Substitutions in a nanobody against nicotine blue oxidoreductase

The target was nicotine blue oxidoreductase (nboR) from Paenarthrobacter nicotinovorans.

Target sequence: MGDTDLPCVTGVLLAAGAGKRLGRGPKALLPYRGRTLVEDAAETMLVGGCHEVVIVLGANAQAVCARANLEPYRIVVNHDWSSGMGSSYLAGDAAAHTKNHILVALVDQPGLSVTTVGRLLVSHRPGRISSAAYSSLDSPRVLRRGHPMVIDAGLRPAVASTVSGDAGARVFLRQKPWLVDLIDCSDESTGEDVDTVEQMYRLL

Starting nanobody, numbered sequentially along its chain: EVQLLESGGGEVQPGGSLRLSCAASGFTFSSYAISWYRQAPGKQREWVSYISSGGSTWYAESVKGRFTISRDNAKNTLYLQMSSLRAEDTAVYYCAREEMYKNWFTDYFDIWGQGTLVTVKP

Structure prediction before any mutation:
């Protein structure tokens, strides 16, 4: 009964960045929880309930495919990765079946858990965006939206239209904040990313 | 040093107009998207408008049709033309440089201006 009532969700893992500020090669290949970041995140999305996972690669796509075991997943290479994250989002969105919701995650945000993915999928309401949200020590009563996010299949065209040119998907979220449900995931993660050497401790 | 400096605020009657400016220095202005934000007393800072490096524009629903964002890359200046002003538009207005490659779905701003006050009086 539950399976026939649940829409399929395509996991979209954005992993196209070069990792230049970190200086350790592609972030997708950094060690995390006994694997690479890309392997850990993709498996977590699949185990957490995504029907399939699309991994968007760009900078160093060949090296990532050579060094990580990505055979269970679909790979899209975004050759326009240097124009910004928007082109990677559009490439992943285009690869997902039009009837599926997408669950979007970033490879550089460690701490994704099966629990977080499952919580978002169970909590998702039709016609909305379900966003993992995190509080900080500085403002523990204030949730900030973060990743992953579930974008309802019906909203995918509208979100994609805000990404045209160099506008980011965050513009849609700013324009229509009433469509976003914040799902507290602070018990699972801080929601922070790894961009610099000082932030590498977040992978431990 | 990277700086953003807002100006052009002031008092205005309901239905009036103002033009805010944001002067940028210390970085390649034409390469960045820039936003306007505002903060009314006792409220959280809210997004107003966005202009991409390529000139594409987006607006909060509350200001759409009344406010126009623009940029002059030769002068390193961002503008917000406000018209049909209402009491609820009273706020300190800030410009902020957008981070283009980090936290795609979350807001991150490393450079803010000091703000300019707009007061719409009854």
């Amino acid at each position: 009964m539950g399976d026939t009532d649940l829409p399929c969700v395509t996991g979209v893992l954005l992993a196209a960045g070069a990792g230049k500020r970190l200086g350790r090669g592609p972030k997708a290949l950094l060690p995390y929880r006994g694997r690479t970041l890309v392997e850990d995140a993709a498996e977590t999305m699949l185990v957490g309930g995504c029907h399939e996972v699309v991994i968007v690669l760009g900078a160093n796509a060949q090296a990532v495919c050579a060094r990580a075991n990505l055979e269970p997943y679909r790979i899209v290479v975004n050759h326009d990765w240097s124009s910004g994250m928007g082109s990677s989002y559009l490439a992943g969105d285009a690869a997902a079946h039009t009837k599926n919701h997408i669950l979007v995650a970033l490879v550089d945000q460690p701490g994704l858990s099966v629990t977080t993915v499952g919580r978002l999928l169970v909590s998702h309401r039709p016609g909305r965006i379900s966003s993992a949200a995190y509080s900080s020590l500085d403002s523990p009563r204030v949730l900030r939206r973060g990743h992953p996010m579930v974008i309802d299949a019906g909203l995918r065209p509208a979100v994609a239209s805000t990404v045209s040119g160099d506008a980011g998907a965050r513009v849609f979220l700013r324009q229509k904040p009433w469509l976003v449900d914040l799902i507290d995931c602070s018990d699972e993660s801080t929601g922070e990313d790894v961009d610099t050497v000082e932030q590498m401790y977040r992978l431990l | 040093e990277v700086q953003l400096l807002e100006s052009g605020g002031g008092e205005v009657q309901p239905g009036g107009s103002l033009r805010l400016s944001c002067a940028a220095s210390g970085f390649t202005f034409s390469s960045y998207a820039i936003s306007w934000y505002r903060q009314a007393p006792g409220k959280q800072r809210e997004w107003v408008s966005y202009i991409s490096s390529g000139g594409s524009t987006w607006y909060a629903e509350s200001v759409k049709g009344r406010f126009t964002i623009s940029r002059d890359n030769a002068k390193n200046t961002l503008y917000l033309q406000m018209s049909s002003l209402r009491a609820e538009d009273t706020a300190v207005y800030y410009c902020a440089r957008e981070e283009m490659y980090k936290n795609w779905f979350t807001d991150y701003f490393d450079i803010w201006g000091q703000g300019t006050l707009v007061t719409v009086k009854p």

All structures and outcomes here were predicted by computation, and none was measured in an experiment.

The first step made the substitution E99Q in the binder's CDR3, where the glutamate had no stable contact with the target. With this change, engagement was predicted to be roughly preserved, so the starting design remained the baseline. Q99 hydrogen-bonded to target R170 through its backbone, which needs no particular side chain. Gains and losses elsewhere may have cancelled out.

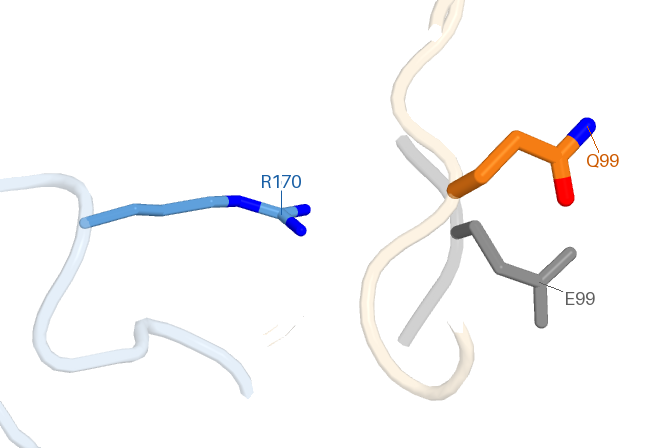
E99Q near target R170, with the old side chain in gray, the new one in orange and target residues in blue. In every panel, a dashed line is a polar contact in that particular model; a bond that most other predictions lack is treated as absent in the text.

Step two, S52N, replaced a CDR2 serine that only grazed target D166. The model said this weakened the interface, and the serine stayed. The variant could not be placed reliably, so its contacts offered no explanation.

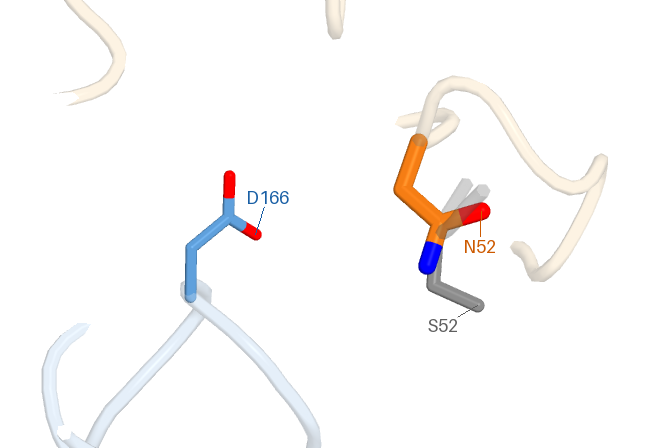
S52N with target D166.

Step three tried W58H in CDR2, where the tryptophan lay against target T162, A167, V171 and Q175. Under this substitution, predicted binding was worse, and it was dropped. The pose was uncertain, but a smaller, more polar ring may have covered the nonpolar A167 and V171 poorly.

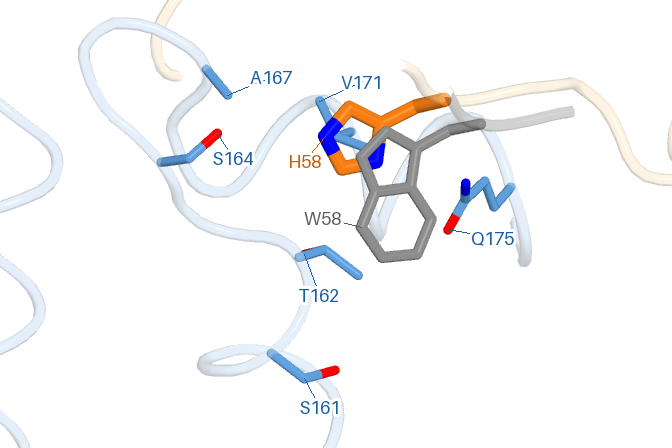
W58H with target S161, T162, S164, A167, V171 and Q175.

Step four replaced the same tryptophan with tyrosine, W58Y. Once the binder took this on, its expected engagement was enhanced, and the variant became the baseline. Y58 still rested on target A167 and V171, although its other contacts were gone and binder S53 lost a hydrogen bond to target D166. Tyrosine may have fitted this patch more comfortably, but the contacts alone did not explain the gain.

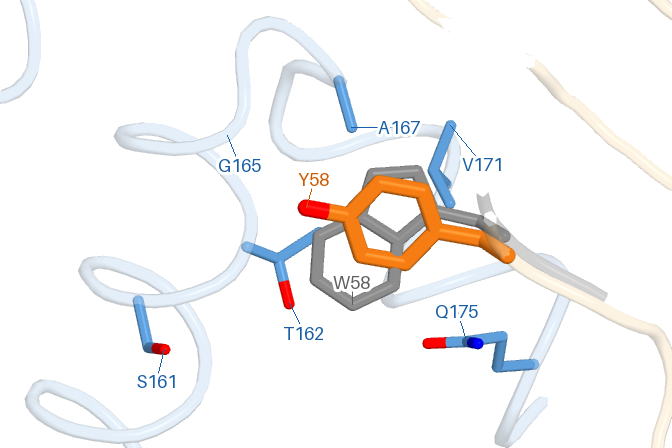
W58Y with target S161, T162, G165, A167, V171 and Q175.

Step five, E98W, changed a CDR3 glutamate that formed salt bridges with target R170 and R174. The model indicated a much weaker interface, so E98 was retained. No dependable pose emerged. The two arginines sat a helical turn apart, and exchanging their shared negative partner for a bulky, neutral ring probably removed an anchor.

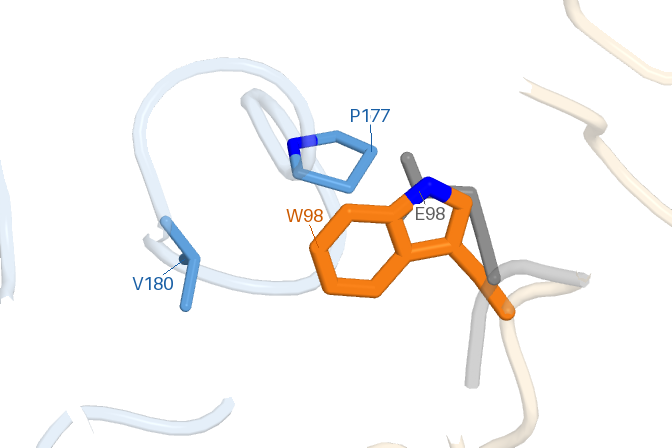
E98W with target P177 and V180, the previous binder superimposed on the variant's pose.

Step six combined E99S and W104Y in CDR3. E99 had no lasting target contact, whereas W104 nestled against target M85, Y89, V163 and A169 and shared a backbone hydrogen bond with R170. Under the pair, computed binding was far worse, and neither was kept. The binder's placement was unresolved. Losing the large tryptophan ring from a hydrophobic site was a plausible cause, but neither substitution was tested alone.

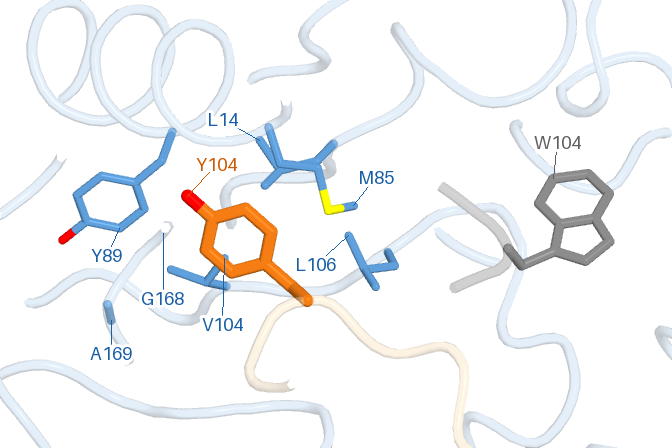
W104Y with target L14, M85, Y89, V104, L106, G168 and A169, the previous binder superimposed on the variant's pose.

Step seven paired S56H in CDR2 with M100D in CDR3. The serine had only brushed target G165, and the methionine had scarcely reached target R170. With both substitutions, engagement was predicted to be greatly enhanced, and both entered the baseline. H56 lay against target D166, while D100 contacted target G84 and M85 and hydrogen-bonded to the M85 backbone. Binder Y101 also settled against M85. That target residue began a helix, where exposed backbone NH groups often welcome a carboxylate, although this step alone could not divide the credit.

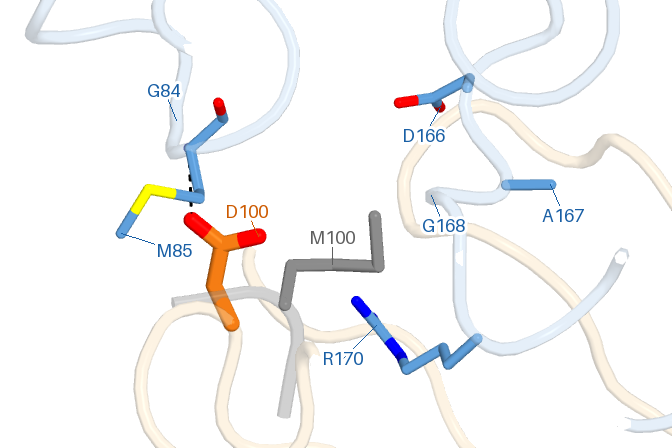
M100D with target G84, M85, D166, A167, G168 and R170.

Step eight, D100Q, put a neutral amide in place of the aspartate bonded to target M85. According to the model, this weakened the interface severely, and the baseline stood. Q100 only skimmed target G84, D166 and R170, and the bond to M85 disappeared. Glutamine can also accept hydrogen bonds, so the result suggested that polarity alone was insufficient.

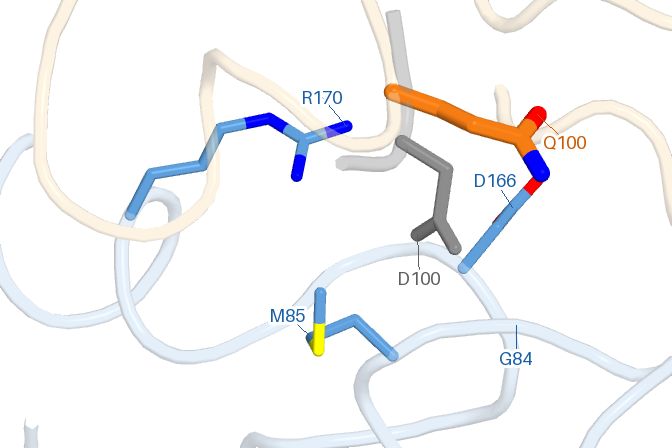
D100Q with target G84, M85, D166 and R170.

Step nine made Y50A in CDR2. The tyrosine had covered target A167 and V171 and hydrogen-bonded to R170 and the A167 backbone. Predicted binding under Y50A was far worse, so the tyrosine stayed. Alanine made only a glancing contact with target R174, and nearby hydrogen bonds rearranged. A methyl group presumably could replace neither the ring's surface nor its hydroxyl.

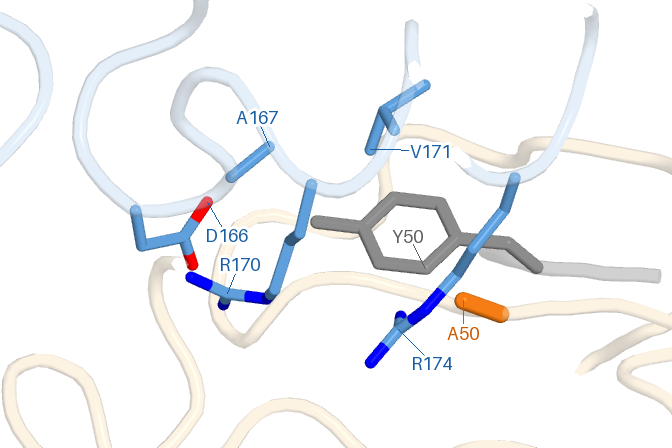
Y50A with target D166, A167, R170, V171 and R174.

Step ten, D100M, exchanged the aspartate beside target G84 and M85 for the original methionine, leaving binder H56 in place. With this substitution, engagement was expected to be badly impaired, and it was not adopted. M100 held no persistent contact, and binder Y101 lost touch with target M85. This reversal isolated position 100 and implied that the aspartate had supplied much of the gain in step seven.

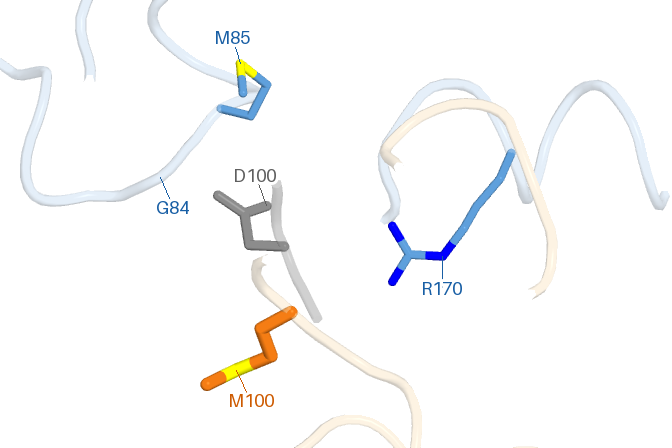
D100M with target G84, M85 and R170.

Step eleven, D100E, lengthened that same acidic side chain by one carbon. The model said this strengthened the interface slightly, and E100 joined the baseline. It kept the packing and the hydrogen bond to target M85, while its own backbone bonded to target R170. Since the similarly sized glutamine had fared poorly, negative charge appeared to matter more than length.

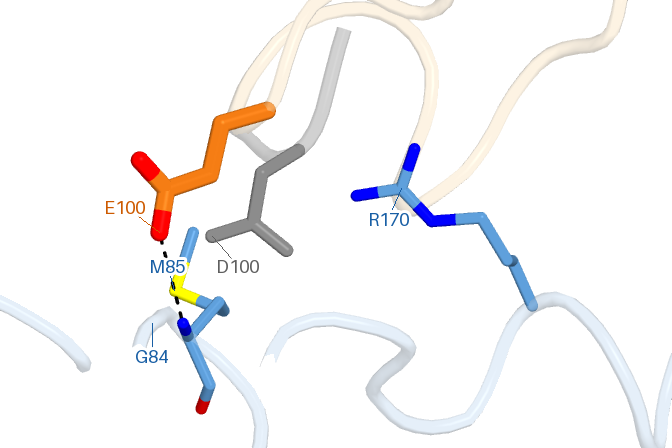
D100E with target G84, M85 and R170.

Step twelve tried F105P in CDR3. The phenylalanine had sat among target V104, L106, G146, H147, P148 and M149, with its backbone hydrogen-bonded to target R145. Under this substitution, modelled binding was far worse, and F105 was retained. The prediction gave no trustworthy pose. Proline lacks both an aromatic ring and a backbone NH, and it restricts loop shape, so any of these could have contributed.

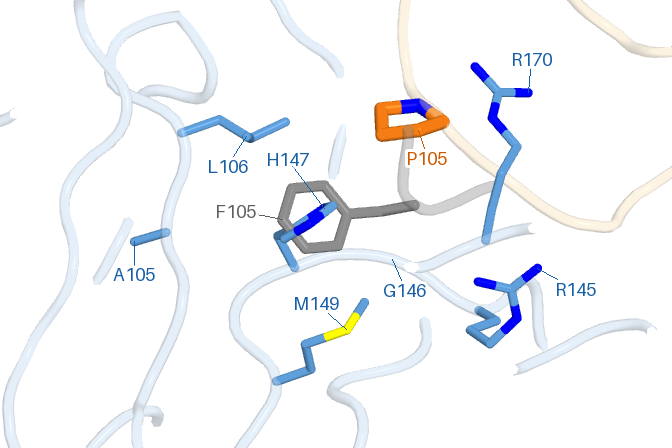
F105P with target A105, L106, R145, G146, H147, M149 and R170.

Step thirteen combined E100L and F105V, replacing the acid bonded to target M85 and the ring lodged beside target H147 and M149. With both in the binder, predicted engagement was greatly impaired, and the baseline was unchanged. The pose shifted, and L100 found no steady partner. V105 kept the backbone bond to target R145 and touched H147, M149 and L173, but no longer reached target V104 or L106. Lost charge and reduced packing may both have mattered, though their shares could not be separated.

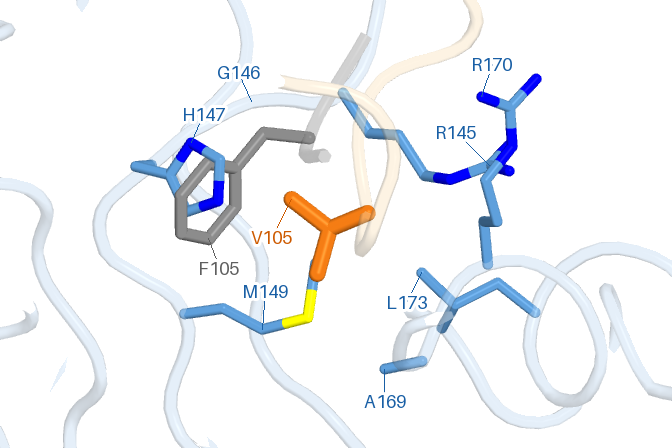
F105V with target R145, G146, H147, M149, A169, R170 and L173.

Step fourteen, Y58M, replaced the CDR2 tyrosine that by then hydrogen-bonded to target S164 as well as covering A167 and V171. The model reported a far weaker interface, so Y58 stayed. Of those partners, methionine kept only V171. Together with the histidine and tryptophan results, this suggested that the patch suited a rigid, largely nonpolar ring of about tyrosine's size.

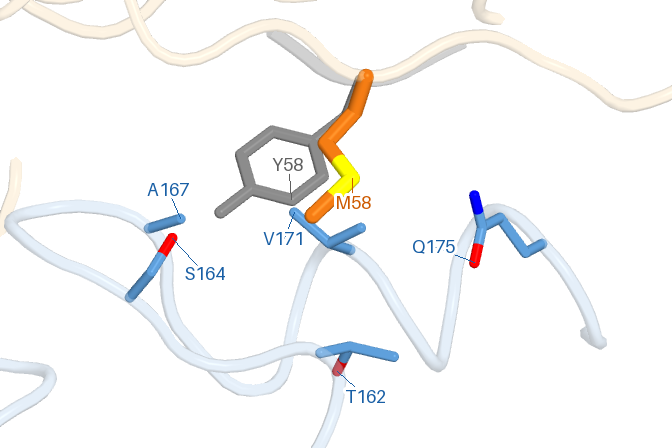
Y58M with target T162, S164, A167, V171 and Q175.

The best design in the series came from step eleven and differed from the start by S56H, W58Y and M100E. Its predicted binding was far better than that of the starting nanobody, although confidence in the modelled interface was only moderate.

Final sequence: EVQLLESGGGEVQPGGSLRLSCAASGFTFSSYAISWYRQAPGKQREWVSYISSGGHTYYAESVKGRFTISRDNAKNTLYLQMSSLRAEDTAVYYCAREEEYKNWFTDYFDIWGQGTLVTVKP

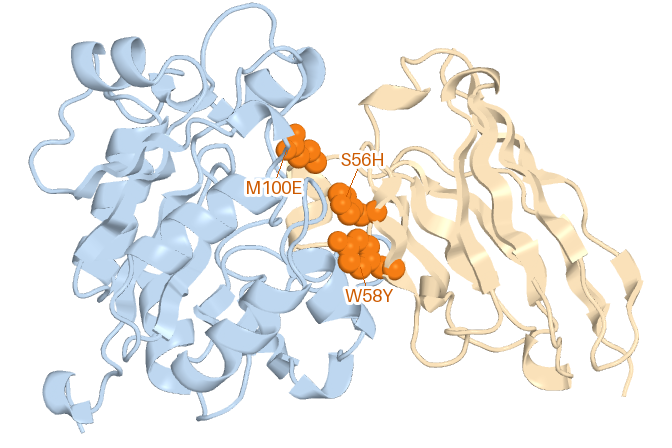
The whole final complex, with the target in pale blue, the binder in pale orange and the side chains that differ from the start as orange spheres.

Against this target, the predictions favored well-placed acids and aromatic rings. They preferred glutamate at binder position 98, facing target R170 and R174, and an acid at position 100, facing the backbone of target M85, with glutamate slightly ahead of aspartate. Tyrosines at binder positions 50 and 58 covered target A167 and V171 while offering hydrogen bonds. Binder W104 and F105 occupied the hydrophobic surface around target M85, Y89, L106 and M149, although W104 was changed only as part of a pair. Binder D107 formed salt bridges with target R145 and R174 but was never varied, and the contribution of binder H56 remained unknown.

The predictions argued against neutral residues at binder position 100, tryptophan at 98, alanine at 50, asparagine at 52, histidine or methionine at 58, and proline at 105.